# Designing a minibinder against a UTRA domain protein

The target is a UTRA domain-containing protein from an unclassified Pseudonocardia, and the sequence used may be just one domain of it. The site consists of an exposed β-strand with neighboring strands, helices and loops.

Target sequence: MIESARGSSPLVLFSPICSSYGLRLTHIDEATTGIAIGPAEARRLGCAAGAPGLRVVHRFHDDTVGLFEVSDEIHPADRFTLSHRFDAAPDGADPPGTA

Starting 93-residue minibinder: SYLRIHIIVIILVNGELVPFRVELLDDGSIVIEADVPISGDDTFTVRVRFRYETADRTIEKEIELELDVSDPEELEEQLNEAVREAIEELEEQ

Predicted structure:
């Protein structure tokens, strides 16, 4: 779990493999999808088959090799919250249109 | 609790990284297309690392494959088969 890990990885998005092979992480795509948890996954998770869940997929990219790592996660919806914070532009930035 | 699978694919030809594309399909299968120079005699090493995580434990496995690149579809089939087998082994534990 990203929150429970609290590691030096930025939400565990940095891959240690980058250092080993001289890769440079340029960006990570995150896709989150609502799912009904299938029977096999439900047995391993200890939840009801068909329970609501979140599938979180991360794709890690390097400028040279492209996509080199995929992480596929399944979380029961009642045990997981994906939270983000978006900071406003700093003072002195030119917003694209003053409302 | 959660389930997490990490797939890391590194393709080396004669010790050098080559470009490739990895796709995770909706059914959980992995498709790997490598942009390698085609030669009937070339072989290369693919390292695939799996990490299967739950709240209680983490199981890691790394597979190193030596593959013949003479047929890109055969490469893809071998990689996908190896990935499927490794996941099945981890899930049986």
């Amino acid at each position: 779990m990203i929150e429970s890990a609290r590691g030096s990885s930025p939400l565990v998005l940095f891959s240690p493999i980058c250092s080993s092979y001289g890769l440079r992480l340029t960006h990570i795509d995150e896709a989150t999808t609502g799912i009904a948890i299938g029977p096999a996954e439900a047995r391993r998770l200890g939840c009801a088959a068909g329970a609501p869940g979140l599938r979180v997929v991360h794709r890690f990219h390097d400028d040279t090799v492209g996509l080199f790592e995929v992480s596929d996660e399944i979380h029961p919806a009642d045990r997981f919250t994906l939270s983000h914070r978006f900071d406003a532009a700093p003072d002195g930035a030119d917003p694209p249109g003053t409302a | 609790s959660y389930l997490r699978i990490h797939i890391i694919v590194i393709i080396l030809v004669n010790g050098e990284l080559v470009p490739f594309r990895v796709e995770l399909l909706d059914d959980g299968s992995i498709v790997i297309e490598a942009d390698v120079p085609i030669s009937g005699d070339d072989t290369f090493t693919v390292r695939v690392r799996f990490r299967y995580e739950t709240a209680d434990r983490t199981i890691e496995k790394e597979i190193e494959l030596e593959l013949d690149v003479s047929d890109p579809e055969e490469l893809e089939e071998q990689l996908n088969e190896a990935v499927r087998e490794a996941i099945e082994e981890l899930e049986e534990q």

All structures and outcomes here are judged by computer prediction, with nothing measured in a laboratory.

At the start, the binder's first strand pairs through backbone hydrogen bonds with the target strand running from Phe68 to Ile74. Each candidate is made from the parent, the best design so far. Residues belong to the binder unless marked as the target's.

## 1. Leu3→Ile and Ile7→Glu

What do these two first-strand substitutions do?

Prediction: The candidate is predicted to bind more weakly and is dropped. In the parent, Leu3 rests against target Glu41, Arg44 and Leu45, and Ile7 pairs with target Val70. The candidate cannot be placed reliably. A charge beside that nonpolar valine may be costly, but either substitution could be responsible.

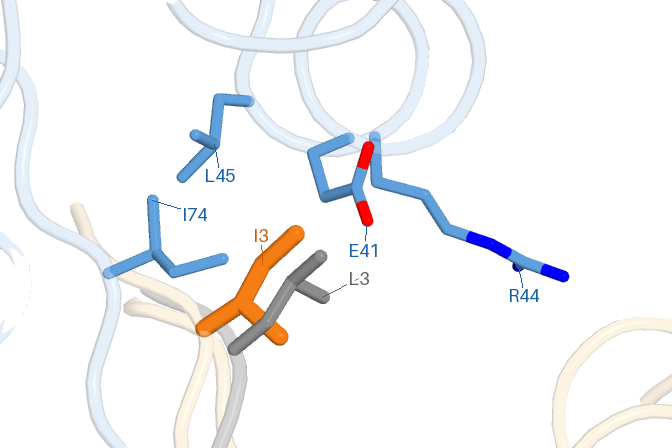
Leu3→Ile, with the old side chain gray, the new one orange, and target Glu41, Arg44, Leu45 and Ile74 blue. Here and below, any dashes link polar atoms that lie close in one sampled model; the description keeps to bonds found in a majority of the models.

## 2. His6→Tyr and Tyr52→Gln

What if the first strand gains a tyrosine and the fourth loses one?

Prediction: This is a predicted loss, so the parent stays. His6 hydrogen-bonds to target Glu69, and Tyr52 to target Arg44. Replacing both may remove useful polar anchors, although the new binding arrangement is too uncertain to tell.

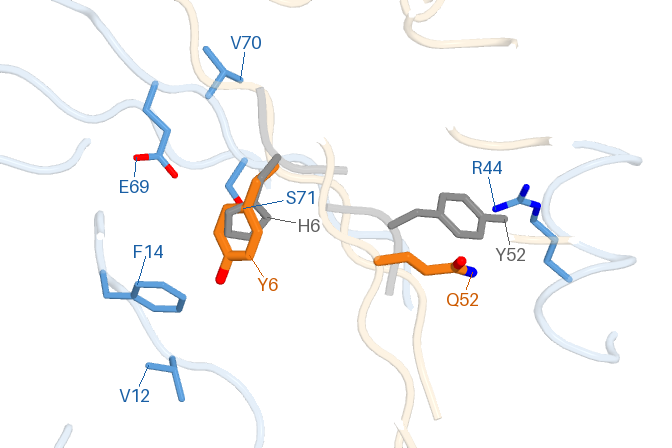
His6→Tyr and Tyr52→Gln, with target Arg44, Glu69 and Ser71.

## 3. Arg4→Gln and Val18→Leu

Does it matter if a strand loses a charge and a loop residue grows?

Prediction: The score is about level, and neither substitution is kept. Gln4 trades arginine's salt bridge with target Glu73 for hydrogen bonds to target Ser71 and Glu73, which may compensate. Position 18 only grazes target Val65 either way.

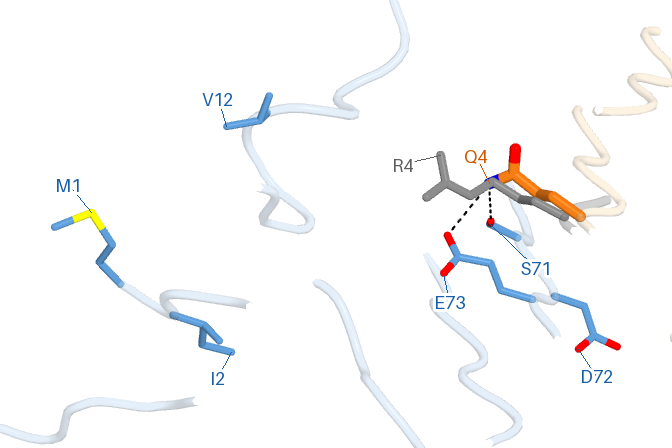
Arg4→Gln, with target Ser71, Asp72 and Glu73.

## 4. His6→Arg and Glu23→Asp

How do a long basic residue on the first strand and a shorter acid on the second fare?

Prediction: This candidate is predicted to bind more tightly and becomes the parent. Arg6 replaces histidine's hydrogen bond to target Glu69 with a salt bridge and reaches target Leu13. Asp23 forms a salt bridge with target Arg59, where Glu23 has no lasting contact. Either charge pair could explain the gain.

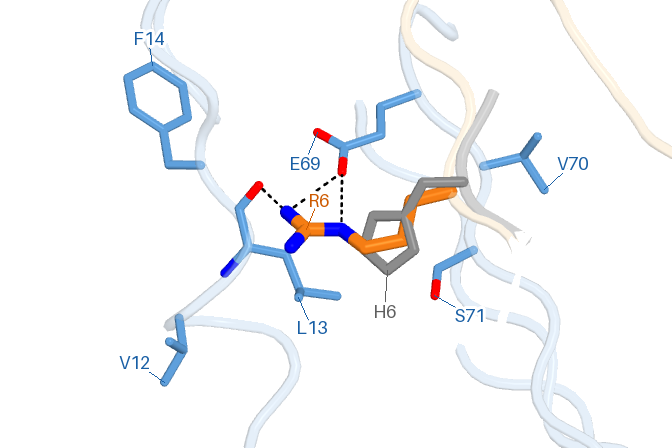
His6→Arg, with target Leu13, Glu69 and Ser71.

## 5. Ile5→Arg and Arg49→Met

What follows when an arginine enters the first strand and another leaves the fourth?

Prediction: The pair is computed to be favorable and is carried forward. Arg5 keeps the backbone bond to target Asp72 and adds a salt bridge to it. Met49 lies against the ring of target Tyr21, whereas Arg49 has no stable partner. Their contributions cannot be separated.

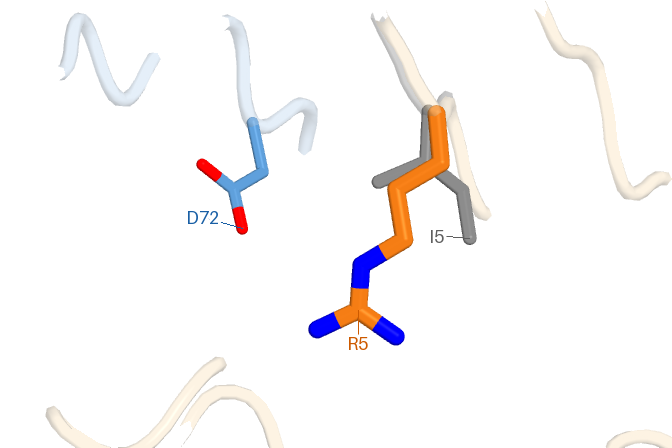
Ile5→Arg, with target Asp72.

## 6. Arg6→Tyr and Val9→Met

How does the first strand respond to a ring and a longer nonpolar side chain?

Prediction: The candidate is inferior by the score and is set aside. Tyr6 still touches target Glu69 and Ser71 but cannot form arginine's salt bridge, a likely cause of the loss. Met9 preserves valine's backbone bond to target Phe68.

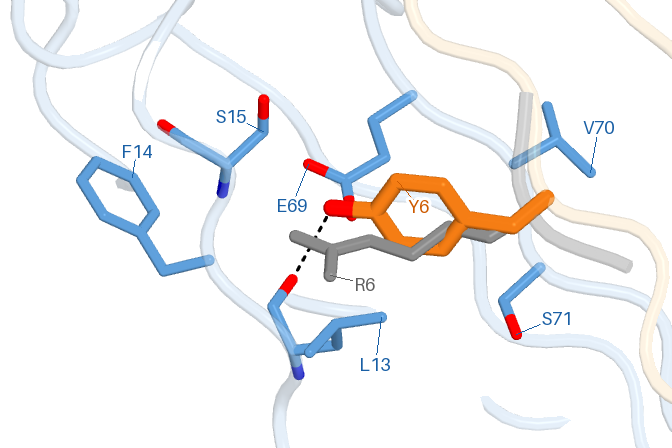
Arg6→Tyr, with target Leu13, Glu69 and Ser71.

## 7. Tyr2→His and Leu12→Ile

What comes of conservative substitutions at opposite ends of the first strand?

Prediction: Computed binding hardly changes, and the parent stays. His2 meets target Glu73 and His75 as tyrosine does, and Ile12 takes over leucine's contact with target Tyr21. Similar shapes appear to do similar work.

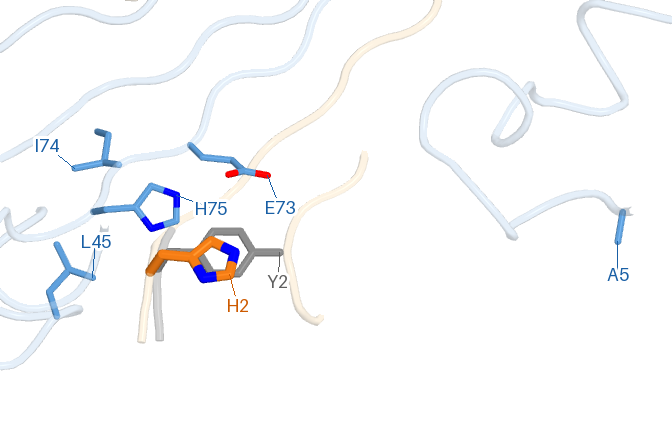
Tyr2→His, with target Glu73 and His75.

## 8. Asp26→Glu and Ala55→Pro

What is the effect of these two loop substitutions?

Prediction: They bring a predicted gain, and both are kept. Unlike alanine, Pro55 settles against target Arg44 and Leu45, and its ring may also stiffen the loop. Tyr52 regains contact with target Arg44, though Met49 leaves target Tyr21. Glu26 retains the backbone bond to target Arg55. The contacts point toward proline without isolating it.

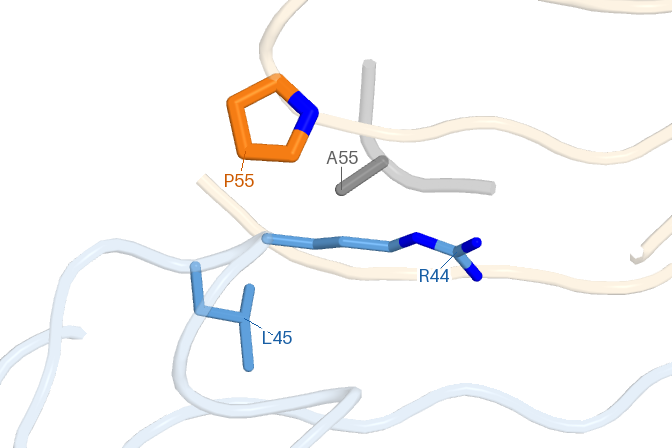
Ala55→Pro, with target Arg44 and Leu45 and the old binder laid onto the new pose.

## 9. Leu3→Ile and Ile8→Leu

Does the branching of these first-strand side chains matter?

Prediction: The score barely moves, so neither is adopted. Ile3 reproduces leucine's contacts, while Leu8 keeps target Glu69 and adds target Phe68. This tolerance suggests that Ile7→Glu is the main problem in candidate 1, although the parents differ.

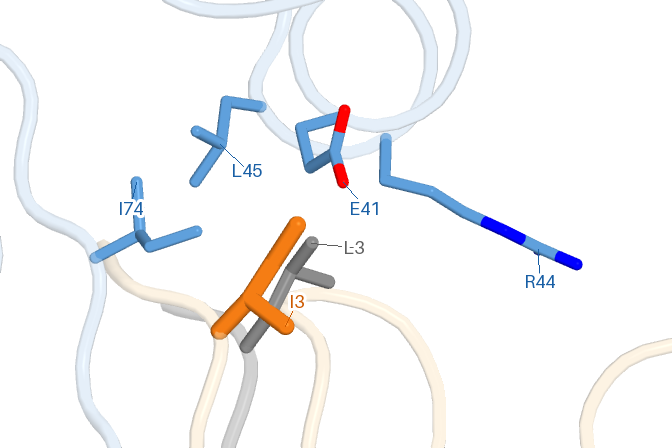
Leu3→Ile, with target Glu41, Arg44, Leu45 and Ile74.

## 10. Leu3→Ile and Phe20→Thr

What if the same isoleucine accompanies removal of a second-strand ring?

Prediction: Binding is expected to be similar, and the parent remains. Ile3 again matches leucine. Thr20 gives up the ring's packing against target Val65 and Phe68 but makes backbone bonds to target Val65 and Leu67. Threonine suits β-strands, and pairing may matter more here than bulk.

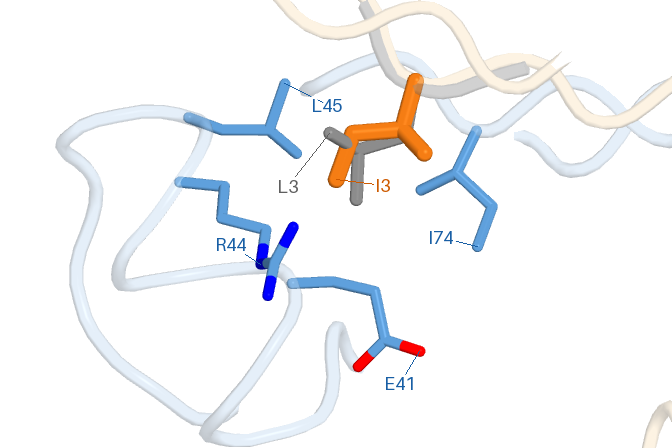
Leu3→Ile, beside target Glu41, Arg44, Leu45 and Ile74.

## 11. Phe20→Lys and Asp23→Leu

How does the second strand fare with a base added and an acid removed?

Prediction: The combination is computed to be unfavorable and is discarded. Lys20 loses phenylalanine's packing and backbone bond, only brushing target Val65 and Gly66. Leu23 forfeits the salt bridge to target Arg59, and Val22 unpairs from target Leu67. The strand seems to loosen from the target, through either substitution or both.

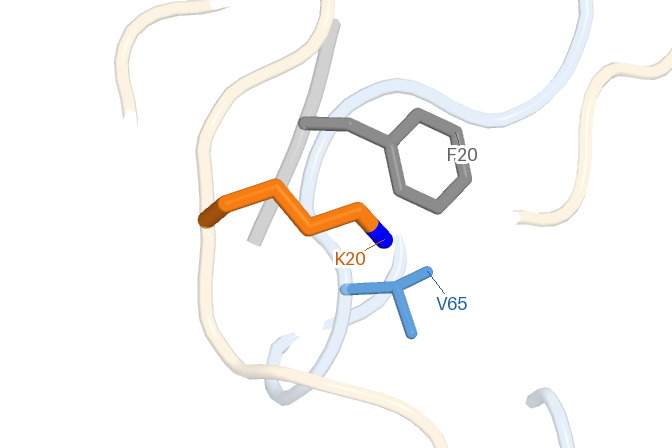
Phe20→Lys, with target Val65 and the old binder laid onto the new pose.

## 12. Leu3→Tyr and Glu62→Tyr

What do tyrosines on the first and fifth strands bring?

Prediction: The predicted loss is large, and the parent stands. Tyr3 keeps leucine's contacts and also presses on target Ile74, while Tyr62 meets target Ile17 more fully than glutamate. Elsewhere, Asp23 loses packing with target Arg59, and Pro55 with target Arg44. Crowding at position 3 is plausible, but the contacts do not explain so large a drop.

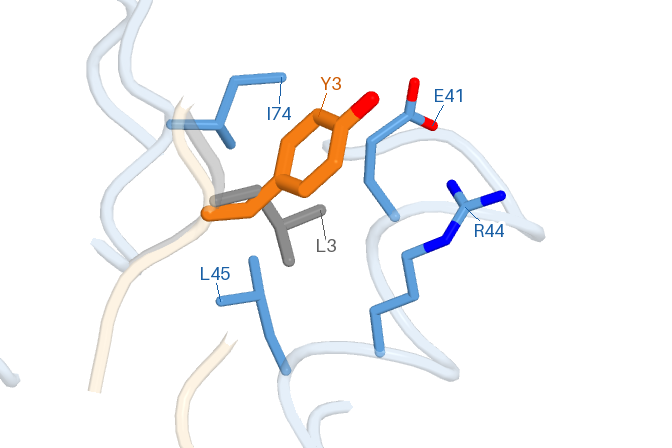
Leu3→Tyr, with target Glu41, Arg44, Leu45 and Ile74.

## 13. Arg5→Tyr and Leu12→Phe

What happens with two new rings on the first strand?

Prediction: The candidate is predicted to bind more weakly and is not kept. Tyr5 holds the backbone bond to target Asp72 but loses the salt bridge, and Phe12 contacts target Tyr21 as leucine does. Ile7 and Val22 both lose packing with target Val70, suggesting that the rings disturb the fit.

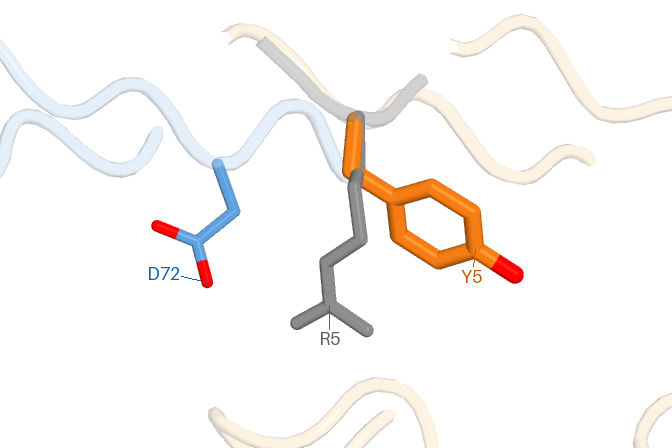
Arg5→Tyr, with target Asp72.

## 14. Arg5→His and Ile8→Leu

How do histidine and leucine compare with the parent's first-strand residues?

Prediction: The score is roughly tied, leaving the parent in place. His5 loses the salt bridge to target Asp72 but also ends arginine's close approach to the like-charged target Arg55, and these effects may cancel. Leu8 adds contacts with target Phe14, Cys18 and Phe68 without evident benefit.

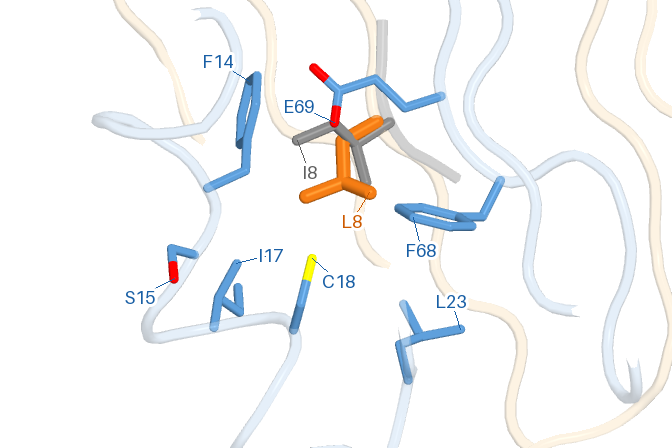
Ile8→Leu, with target Phe14, Cys18, Phe68 and Glu69.

## 15. Arg5→Ile and Leu24→Ala

What results from restoring Ile5 while trimming a second-strand side chain?

Prediction: This candidate is superior by the score and becomes the parent. Ile5, a good strand former, keeps the backbone bond to target Asp72, shedding both the salt bridge and possible repulsion from target Arg55. Ala24 leaves target Val57, still touches target Asp72 and gains a backbone bond to target Arg59, while Leu25 gains one to target Arg55. Alanine may let the strand sit closer, but its effect is not isolated.

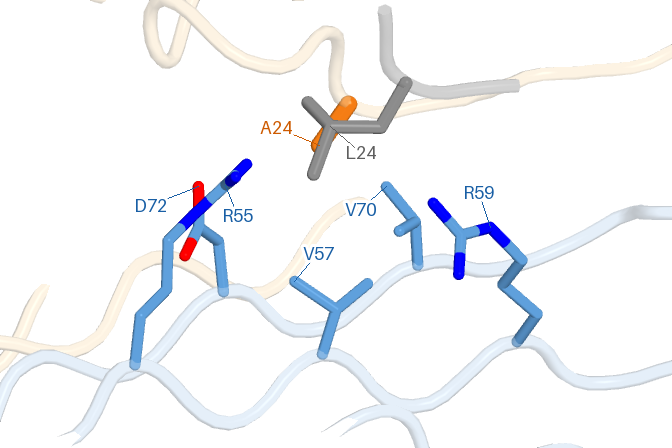
Leu24→Ala, with target Arg55, Val57, Arg59 and Asp72.

## 16. Ile8→Lys and Gly28→Ala

What if the first strand gains a charge and the third a methyl group?

Prediction: The candidate is predicted to bind far more weakly and is dropped. Lys8 forms a salt bridge with target Glu69 but abandons isoleucine's contact with target Cys18. Ala28, like glycine, scarcely meets the target. The binder shifts, and Leu3 unpairs from target Ile74. Either substitution may drive a displacement that outweighs the new charge pair.

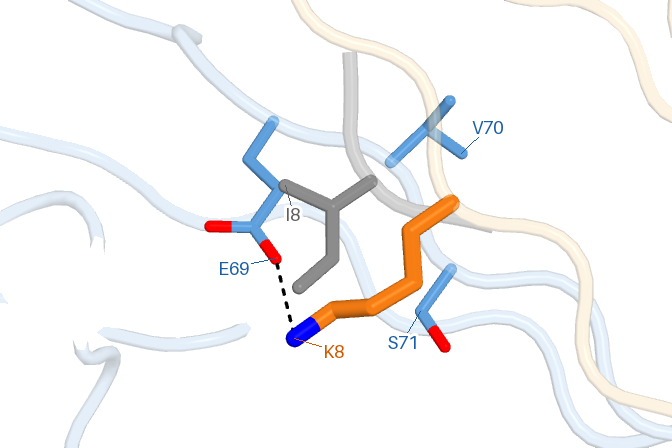
Ile8→Lys, with target Glu69, Val70 and Ser71 and the old binder laid onto the new pose.

## 17. Ile7→Val and Phe20→Thr

How do smaller, β-branched residues serve the first two strands?

Prediction: No clear change is computed, and the parent is retained. Val7 still pairs with target Val70, and Thr20 with target Val65 and Leu67. The phenylalanine ring again looks dispensable while those backbone bonds survive.

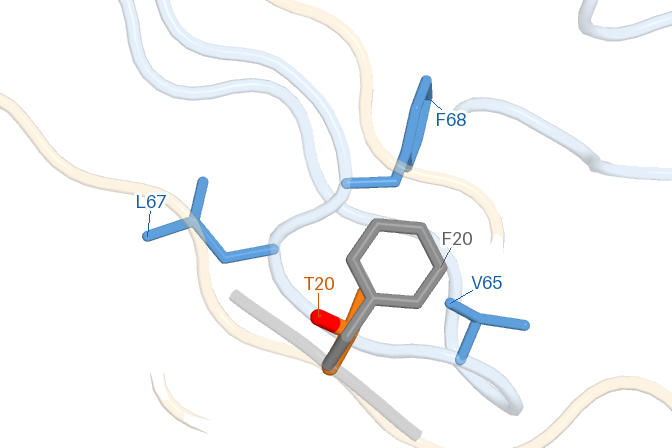
Phe20→Thr, with target Val65, Leu67 and Phe68.

## 18. Ile7→Val and Glu91→Arg

What does the same valine do alongside a charge reversal in the helix?

Prediction: The pair is about neutral by the score and is not adopted. Val7 keeps its bond to target Val70. Position 91 switches from packing against target Arg44 to a backbone hydrogen bond with it, so its charge appears to matter little.

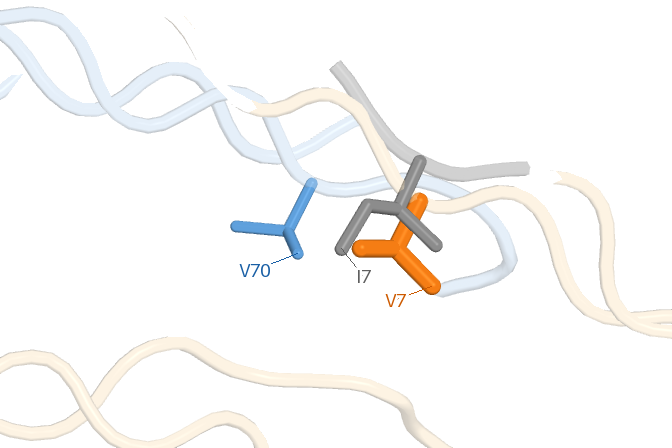
Ile7→Val, with target Val70.

## The final design and what this target wants

Candidate 15 is the best overall and is predicted to bind far more tightly than the start. It carries His6→Arg, Glu23→Asp, Leu24→Ala, Asp26→Glu, Arg49→Met and Ala55→Pro.

Final sequence: SYLRIRIIVIILVNGELVPFRVDALEDGSIVIEADVPISGDDTFTVRVMFRYETPDRTIEKEIELELDVSDPEELEEQLNEAVREAIEELEEQ

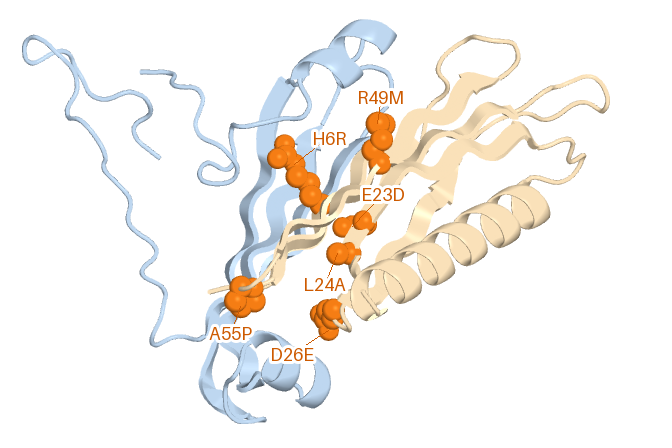
The final complex, with the target pale blue, the binder pale orange and side chains that differ from the start as orange spheres.

The predictions favor intact backbone pairing: positions 3, 5, 7 and 9 with target Ile74, Asp72, Val70 and Phe68, and positions 20 and 22 with target Val65 and Leu67. Aliphatic residues suit this framework, with leucine or isoleucine at 3, 8 and 12, and isoleucine or valine at 7. Position 5 accepts isoleucine, arginine or histidine, and position 20 phenylalanine or threonine.

Around it, the favored design sets Arg6 against target Glu69, Asp23 against target Arg59, a small residue at 24, and Pro55 beside target Leu45.

The predictions discourage tyrosine at 3, 5 or 6, glutamate at 7, lysine at 8 or 20, and removing the acid at 23, although each of these is inferred from paired substitutions. An added contact or salt bridge seems worthwhile only when the strands stay seated.